# Shaping a nanobody against the toxin YoeB

The target is YoeB from Streptomyces coelicolor, the toxin of a bacterial toxin–antitoxin pair.

Target sequence: MRITFTSHGWEDYVHWAESDRKVTKRINRLIADIARDPFKGVGKPEPLKGDLSGYWSRRIDDTHRLVYKPTDDQLVIVQARYHY

Starting nanobody: EVQLVESGGGLVQPGGSLRLSCAASGFTVRNAVVGWFRQAPGQEREFVALIMPGDGDTDYSDSARGRFTISRDNAKNTVYLQMNSLKPEDTGVYFCAALVQDPYNPGTLYLYWGQGTQVTVSS

The predicted pose of the binder on its target:
């Protein structure tokens, strides 16, 4: 399965990879679970509304969210830091 | 072509030990996030352990911590899961998974799964 980060999403991912191994490990676990089932699983999956319709979020921690869009052939990650 | 081939599963008594192997080809395990997941019949696949690229920092599920050890042999391009003090609730199919970075596109990862190896813990 292909996982594609937008420029913003990749910037967030690299930020964690350089600064906090625990958060990076959590994000990697979430990515694997999203690939299994994008709509059910760990991190309280939630569909987003309005301008973010078609996007989903999962909790990294109390402050940070992983925001993604599942498509037929890939998973697009648009944010991995802060709240949307 | 990326492949992950698990081996080492089998039938074991409660309290016993098994070592699972995940032989990788098509990428270097030192450069990927590699992990183990398991699935019991009628259950969702659940995280067991992972090992990070580079220095090999590890993480475990609560049920695995203290009993299971993930490790990596870079020369053999293989990741192991040493499972000790096995319990009937550890029964399931164990899958190796890898997040592999596209060497030409830094913002692209590929998630690969192995075929799984059966672990059965019963008296």
């Amino acid at each position: 399965m292909r996982i594609t980060f937008t420029s913003h999403g990749w910037e967030d991912y690299v930020h964690w990879a350089e600064s906090d191994r625990k958060v990076t490990k959590r994000i990697n676990r979430l990515i694997a679970d999203i690939a299994r089932d994008p709509f059910k699983g760990v991190g309280k999956p939630e569909p987003l509304k309005g301008d973010l319709s078609g996007y989903w979020s999962r909790r990294i921690d109390d402050t940070h969210r992983l925001v993604y869009k599942p498509t037929d052939d890939q998973l697009v990650i648009v944010q991995a830091r802060y709240h949307y | 072509e990326v492949q992950l081939v698990e081996s080492g599963g089998g039938l074991v008594q409660p309290g016993g030990s098994l070592r699972l192997s995940c032989a990788a080809s098509g990428f270097t395990v030192r450069n990927a996030v590699v992990g183990w997941f398991r699935q019991a019949p009628g259950q969702e696949r659940e995280f067991v352990a992972l090992i990070m690229p580079g220095d090999g920092d590890t993480d475990y599920s609560d049920s695995a911590r203290g009993r299971f050890t993930i490790s990596r042999d870079n020369a053999k391009n293989t990741v192991y899961l040493q499972m000790n003090s096995l319990k009937p609730e550890d029964t399931g199919v164990y899958f190796c998974a890898a997040l592999v970075q596209d060497p030409y596109n830094p913002g692209t990862l590929y998630l690969y799964w192995g075929q799984g190896t059966q672990v059965t813990v019963s008296s």

The site has two main parts. One is a target strand, Met1 to Phe5, with Trp10 nearby; the binder's CDR3 loop pairs with it through backbone hydrogen bonds. The other is a helical face where the target's basic Arg21, Lys25, Arg29 and Arg36 accompany polar Asn28 and nonpolar Ile31, Ala32 and Ala35.

Numbering runs sequentially along each chain, not by an antibody scheme, and residues belong to the binder unless marked as the target's. Each step is compared with the parent, the best design so far. All structures and binding changes are computational predictions, unconfirmed by measurement.

## 1. Leu50Gln and Asp55Glu

With Leu50Gln and Asp55Glu, the binder may well bind far less avidly, the prediction says. In the parent's CDR2, Leu50 rests against target Lys25, and Asp55 forms a salt bridge with target Arg21. The variant cannot be placed reliably, so neither the added polarity nor the longer acid can be singled out. The parent stays.

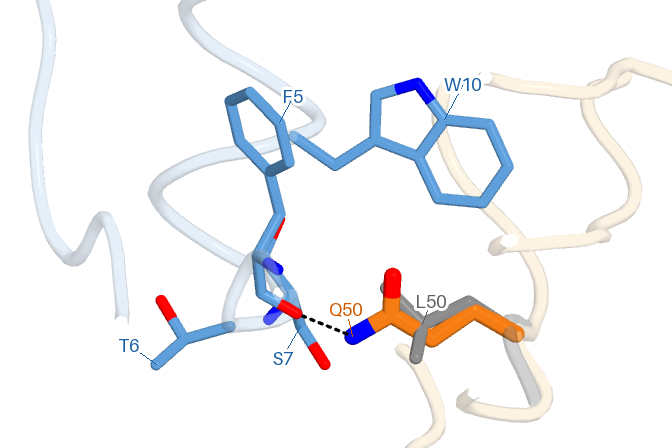
Leu50Gln with target Phe5, Thr6, Ser7 and Trp10, the old binder overlaid on the new pose (old side chain gray, new orange, target blue). Dashes in these pictures mark polar contacts in a single prediction; the text counts only contacts that most of the models share.

## 2. Asp59Ser and Leu111Trp

The Asp59Ser and Leu111Trp variant's predicted engagement fades sharply. In the parent, CDR2's Asp59 lies against target Lys25, and CDR3's Leu111 pairs its backbone with target Met1. No trustworthy pose emerges; losing an acid near lysine or crowding the strand's end could each be responsible. Both edits are dropped.

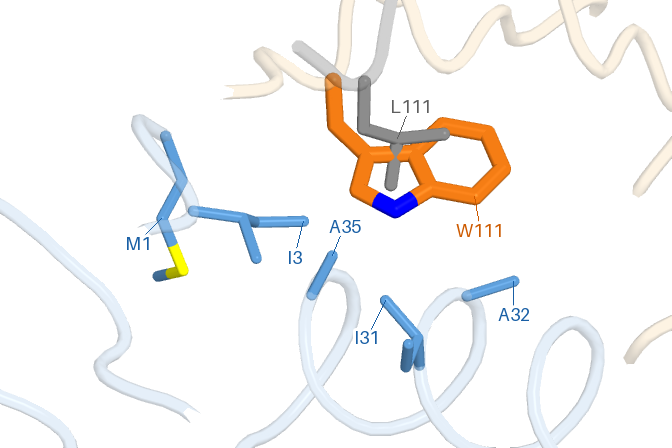
Leu111Trp with target Met1, Ile3, Ile31, Ala32 and Ala35.

## 3. Gly107Ala and Thr108Val

All told, the Gly107Ala and Thr108Val variant is predicted to bind more strongly. In CDR3, Ala107 keeps the backbone bond to target Phe5 and now touches target Trp10, which Pro106 releases. Val108, with a methyl replacing threonine's hydroxyl, still leans on target Arg2, and Tyr110 gains a hydrogen bond to that arginine. Extra nonpolar surface may help at either position. Both edits carry forward.

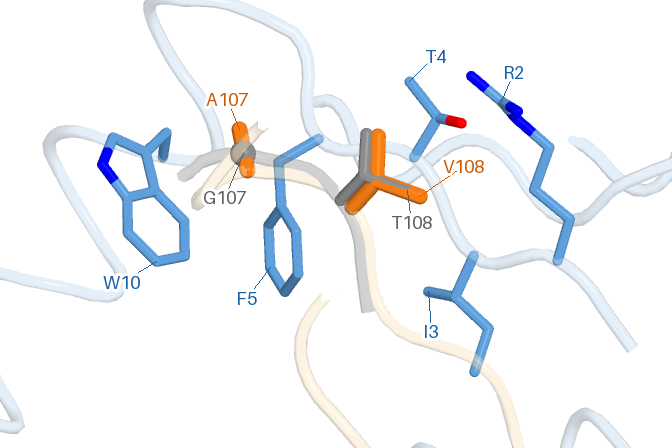
Gly107Ala and Thr108Val with target Arg2 to Phe5 and Trp10.

## 4. Met52Gln

Here Met52Gln raises predicted binding. Methionine in CDR2 simply rests on target Thr24 and Lys25. Glutamine still touches that lysine and adds hydrogen bonds to its backbone and to target Asn28. An amide of similar length plausibly suits this polar patch, though salt bridges also shift elsewhere. Gln52 joins the parent.

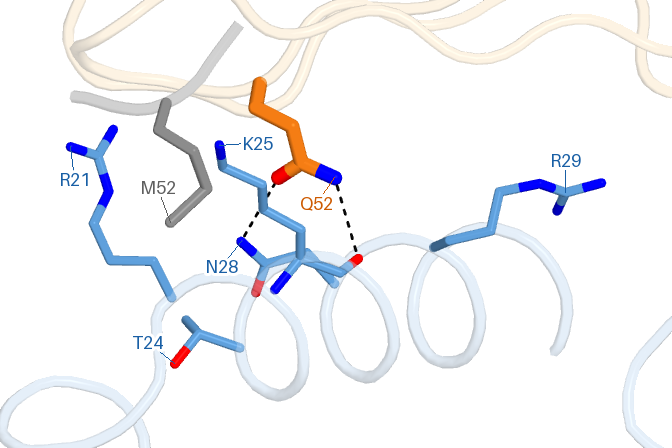
Met52Gln with target Arg21, Thr24, Lys25, Asn28 and Arg29.

## 5. Leu50Val and Tyr110Val

The short version for Leu50Val and Tyr110Val: much worse predicted binding. In the parent, Leu50 now meets target Arg29, while Tyr110 lies against target Arg2. Valine may be too short to reach either arginine, but without a dependable pose this remains a guess. Neither edit is kept.

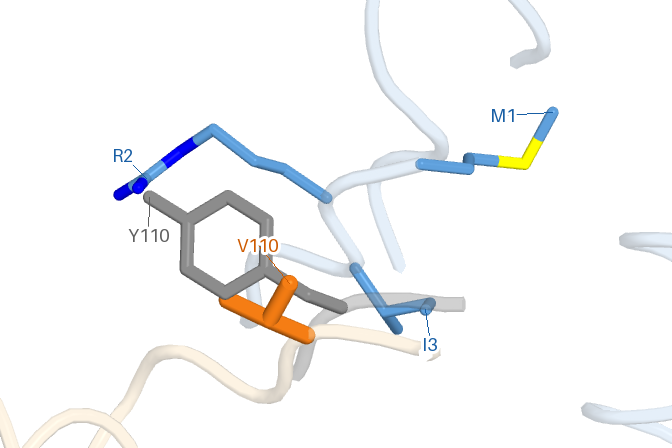
Tyr110Val with target Met1, Arg2 and Ile3.

## 6. Leu50Glu and Asp55Gln

With Leu50Glu and Asp55Gln, the binder is expected to bind less avidly. Glu50 replaces a nonpolar contact with a salt bridge to target Arg29, but neutral Gln55 gives up bridges to target Arg21 and Lys25. Moving the negative charge within CDR2 seems a poor trade, despite new bridges elsewhere. The parent stays.

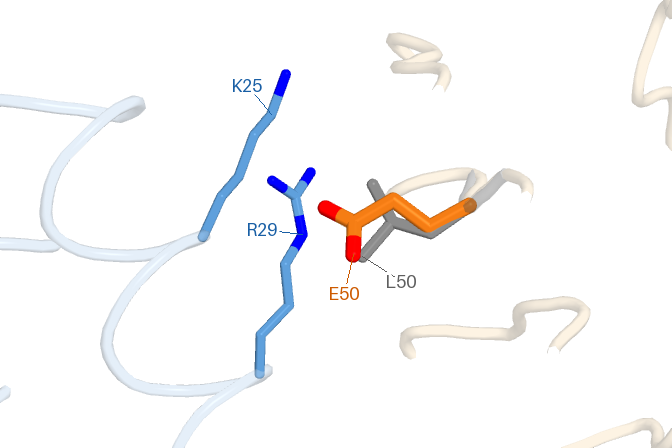
Leu50Glu with target Lys25 and Arg29, the old binder overlaid on the new pose.

## 7. Pro53Ala and Leu111Phe

The Pro53Ala and Leu111Phe variant's modelled engagement intensifies. CDR2's Pro53 only grazes target Asn28, and alanine makes no lasting contact. Phe111 keeps the backbone bond to target Met1 and covers target Ala32 as well as Ala35. A flat ring may fit well over these small side chains, although removing proline could also relax CDR2. Both edits carry forward.

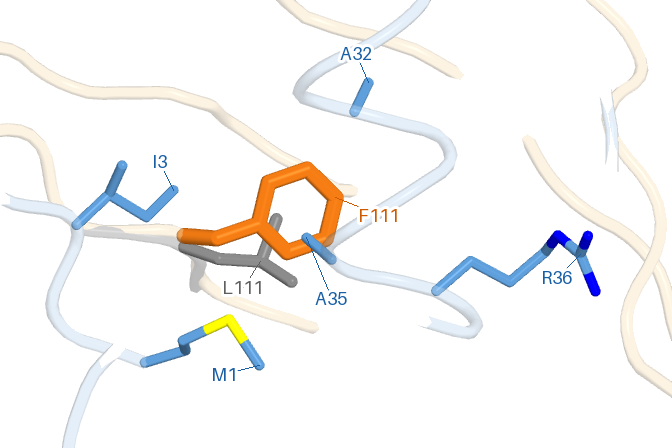
Leu111Phe with target Met1, Ile3, Ala32, Ala35 and Arg36.

## 8. Val33His

All told, the Val33His variant is predicted to bind about as before. In CDR1, histidine preserves valine's contact with target Asn28 and adds a hydrogen bond to it. Meanwhile Gln52 loses its bond to the backbone of target Lys25, so gains and losses may cancel. Val33 stays.

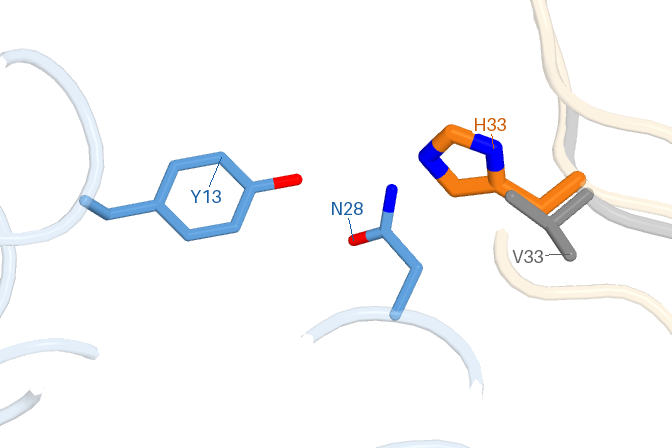
Val33His with target Tyr13 and Asn28.

## 9. Pro106Val

Here Pro106Val keeps computed binding steady. Both compact, nonpolar residues sit against target Trp10, suggesting that this part of CDR3 does not depend on proline's rigid ring. The parent retains Pro106.

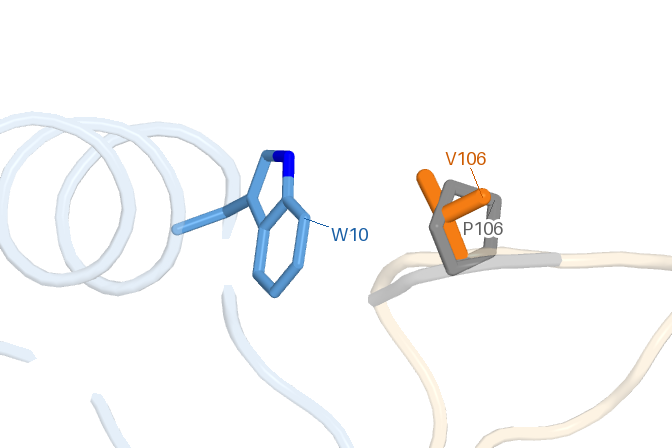
Pro106Val with target Trp10.

## 10. Gln52Glu and Gly54Tyr

The short version for Gln52Glu and Gly54Tyr: worse predicted binding. Glu52 still hydrogen-bonds to target Asn28 but loses the bond to the backbone of target Lys25, as expected when a carboxylate replaces a hydrogen-donating amide. Position 54 has no persistent target contact either way, though replacing glycine could strain the loop. The effects cannot be separated, and both edits are dropped.

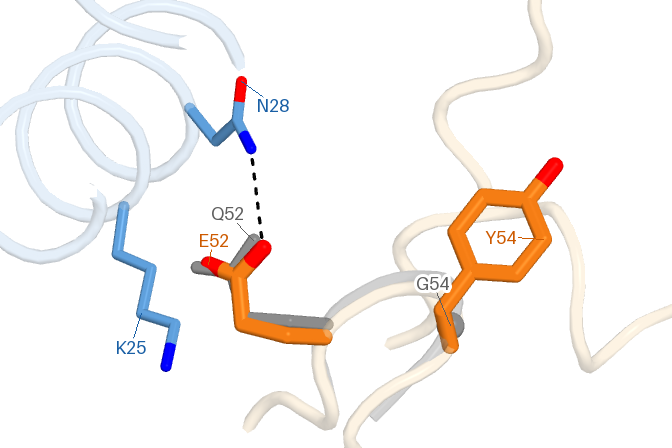
Gln52Glu and Gly54Tyr with target Lys25 and Asn28.

## 11. Gln52His

With Gln52His, the modelled binder may well bind just as before. Histidine stays against target Lys25 but makes neither of glutamine's hydrogen bonds. Those bonds alone therefore cannot explain steps 4 and 10; a polar, largely uncharged side chain may be what matters. Gln52 stays.

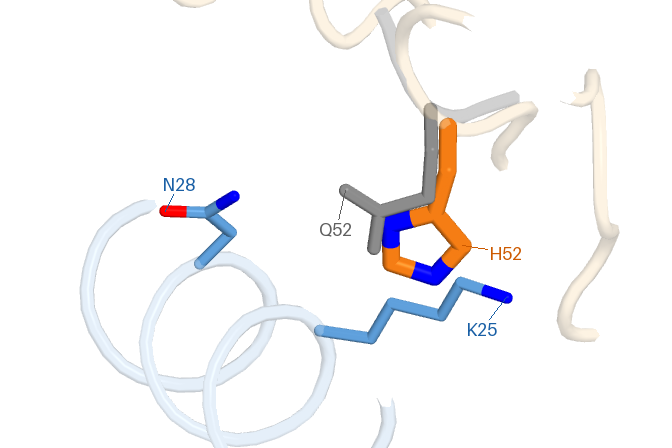
Gln52His with target Lys25 and Asn28.

## 12. Leu99Met and Ala107Gly

The Leu99Met and Ala107Gly variant's predicted engagement remains steady. In CDR3, Met99 keeps leucine's contact with target Ile31 and also reaches target Asn28. Gly107 holds the backbone bond to target Phe5 but lets go of target Trp10. Either methionine compensates or alanine's methyl matters little. The parent is unchanged.

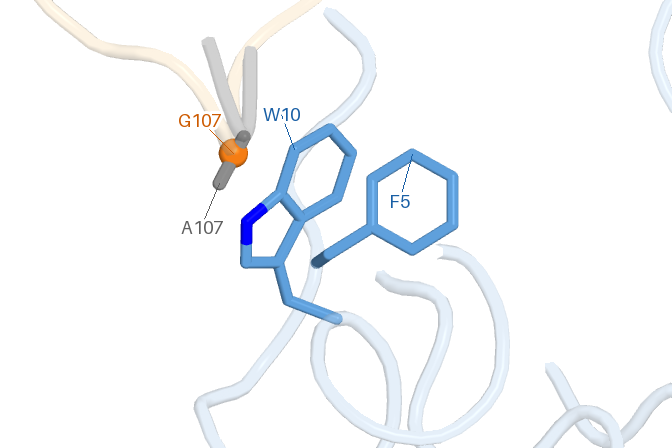
Ala107Gly with target Phe5 and Trp10.

## 13. Val108Tyr and Tyr110Gln

All told, the Val108Tyr and Tyr110Gln variant is predicted to bind far more weakly. In the parent, both positions press on target Arg2. Bulky Tyr108 moves to target Thr4, while Gln110 touches the arginine without hydrogen-bonding to it. Loosening this two-residue hold probably explains the loss. Neither edit is kept.

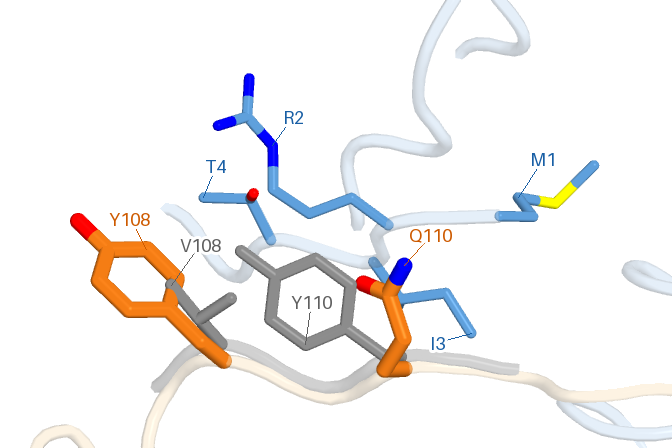
Val108Tyr and Tyr110Gln with target Met1 to Thr4.

## 14. Leu99Met and Leu109Val

Here Leu99Met and Leu109Val keep predicted binding level. Met99 touches target Ala32 in addition to Ile31. The shorter Val109 no longer reaches target Phe5 but retains both its backbone bond and its packing with target Ile3, which may be enough to hold the strands together. The parent stays.

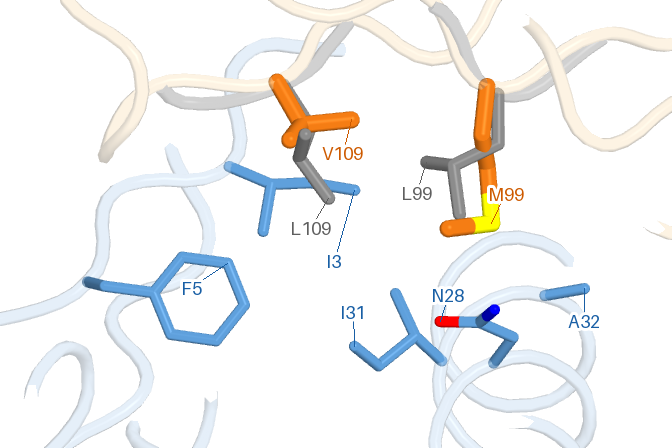
Leu109Val and Leu99Met with target Ile3, Phe5, Asn28, Ile31 and Ala32.

## 15. Ala107Phe

The short version for Ala107Phe: worse computed binding. Phenylalanine keeps the backbone bond to target Phe5 and the contact with target Trp10, so the contacts do not explain the decline. Since glycine and alanine are both accommodated, the ring may simply be too bulky. Ala107 stays.

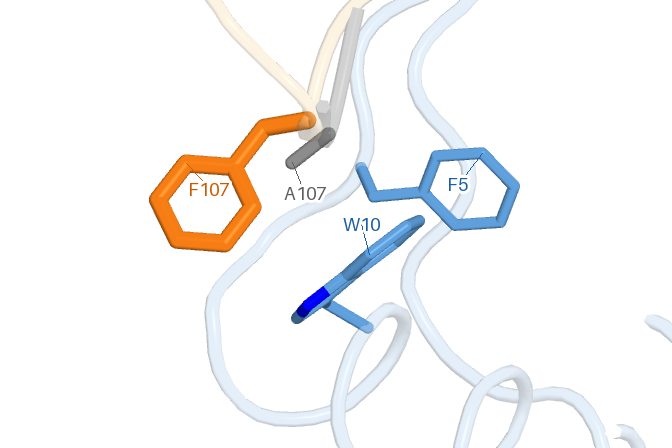
Ala107Phe with target Phe5 and Trp10.

## 16. Leu99Ile and Ala107Gly

With Leu99Ile and Ala107Gly, the binder is expected to bind much as before. Ile99 keeps target Ile31 and adds target Ala32, while Gly107 again loses target Trp10. Together with step 12, this suggests latitude among nonpolar residues at 99 and small ones at 107. The parent is retained.

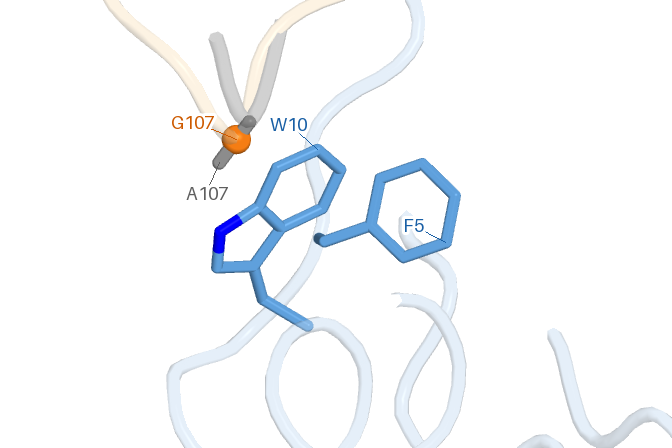
Ala107Gly with target Phe5 and Trp10.

## 17. Val108Lys

The Val108Lys variant's predicted engagement fades. Lysine abandons target Arg2 and merely brushes target Ile3 and Thr4, and Tyr110 loses its hydrogen bond to the arginine. Repulsion between positive charges is plausible, as is the loss of valine's compact fit, which would also agree with step 13. Val108 stays.

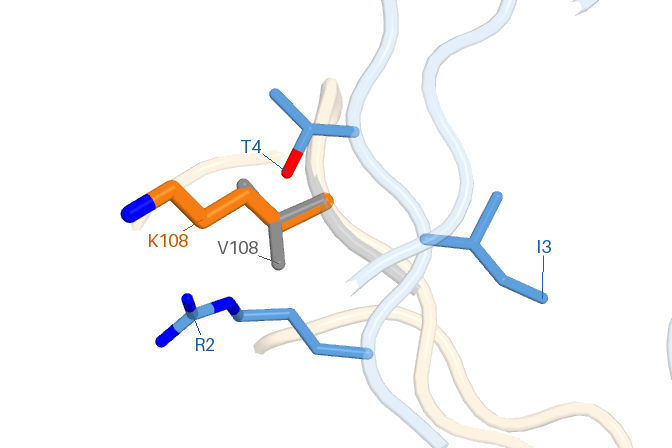
Val108Lys with target Arg2, Ile3 and Thr4.

## 18. Gln52Met and Asp57Ser

All told, the Gln52Met and Asp57Ser variant is computed to bind far more weakly. Met52 touches target Arg21, Thr24, Lys25 and Asn28 but forms no hydrogen bonds. Ser57 forfeits aspartate's salt bridge and only skims target Arg21 and Lys25. Broader packing apparently cannot replace CDR2's polar and charged interactions. Both edits are dropped.

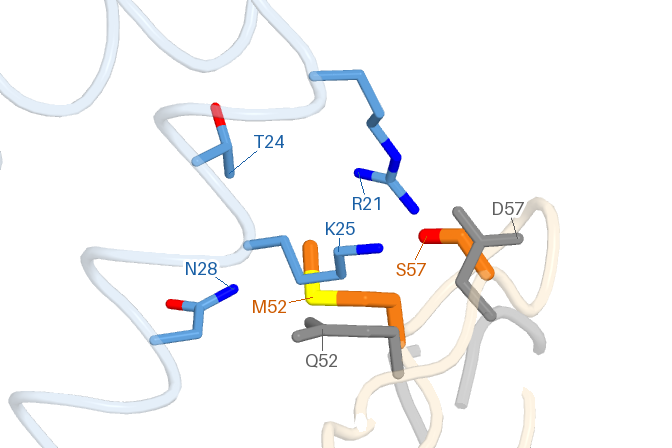
Gln52Met and Asp57Ser with target Arg21, Thr24, Lys25 and Asn28.

## 19. Asp55Glu and Pro106Tyr

Here Asp55Glu and Pro106Tyr keep modelled binding steady. Glu55 preserves the salt bridge to target Arg21, and Tyr106 takes proline's place against target Trp10. Asp57 loses its bridge to target Lys25, so that bridge may not be indispensable. Tolerance of Glu55 also hints that Leu50Gln drives the loss in step 1, though the parents differ. Neither edit is kept.

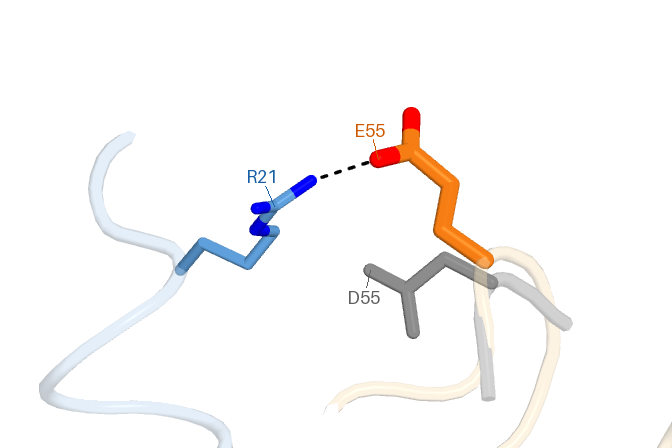
Asp55Glu with target Arg21.

## The overall best design

The best design comes from step 7 and carries Met52Gln, Pro53Ala, Gly107Ala, Thr108Val and Leu111Phe. It is predicted to bind far better than the starting nanobody, with a confidently modelled interface.

Final sequence: EVQLVESGGGLVQPGGSLRLSCAASGFTVRNAVVGWFRQAPGQEREFVALIQAGDGDTDYSDSARGRFTISRDNAKNTVYLQMNSLKPEDTGVYFCAALVQDPYNPAVLYFYWGQGTQVTVSS

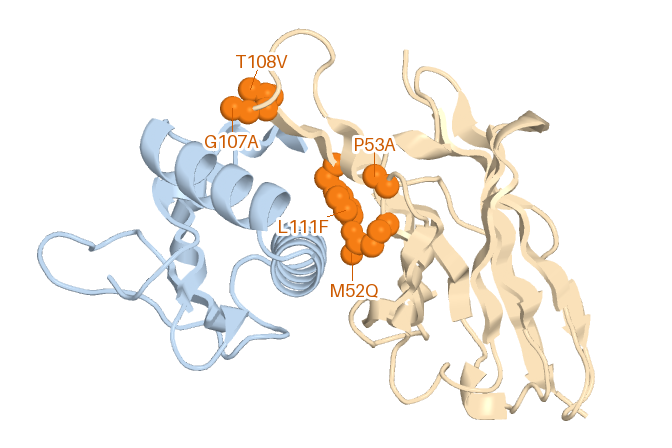
The final complex, with the target pale blue, the binder pale orange and side chains that differ from the start as orange spheres.

## What YoeB wants from a binder

Along the strand, the predictions favor backbone pairing of binder positions 107, 109 and 111 with target Phe5, Ile3 and Met1. They prefer a small residue at 107, compact nonpolar Val108 and aromatic Tyr110 against target Arg2, and perhaps phenylalanine at 111 over target Ala32 and Ala35. Positions 99, 106 and 109 each accept more than one nonpolar or aromatic side chain.

Along the helix, they favor an uncharged polar residue at 52, acids at 55 and 57 facing target Arg21 and Lys25, and leucine at 50 beside target Arg29. The framework contributes too, with Phe47 against target Arg29 and Phe37, Arg45 and Trp113 around target Arg36.

The predictions argue against a large ring at 107, lysine at 108 and methionine at 52. Paired edits also caution, less specifically, against replacing Leu50 or Tyr110, removing CDR2's acids, or placing tryptophan at 111.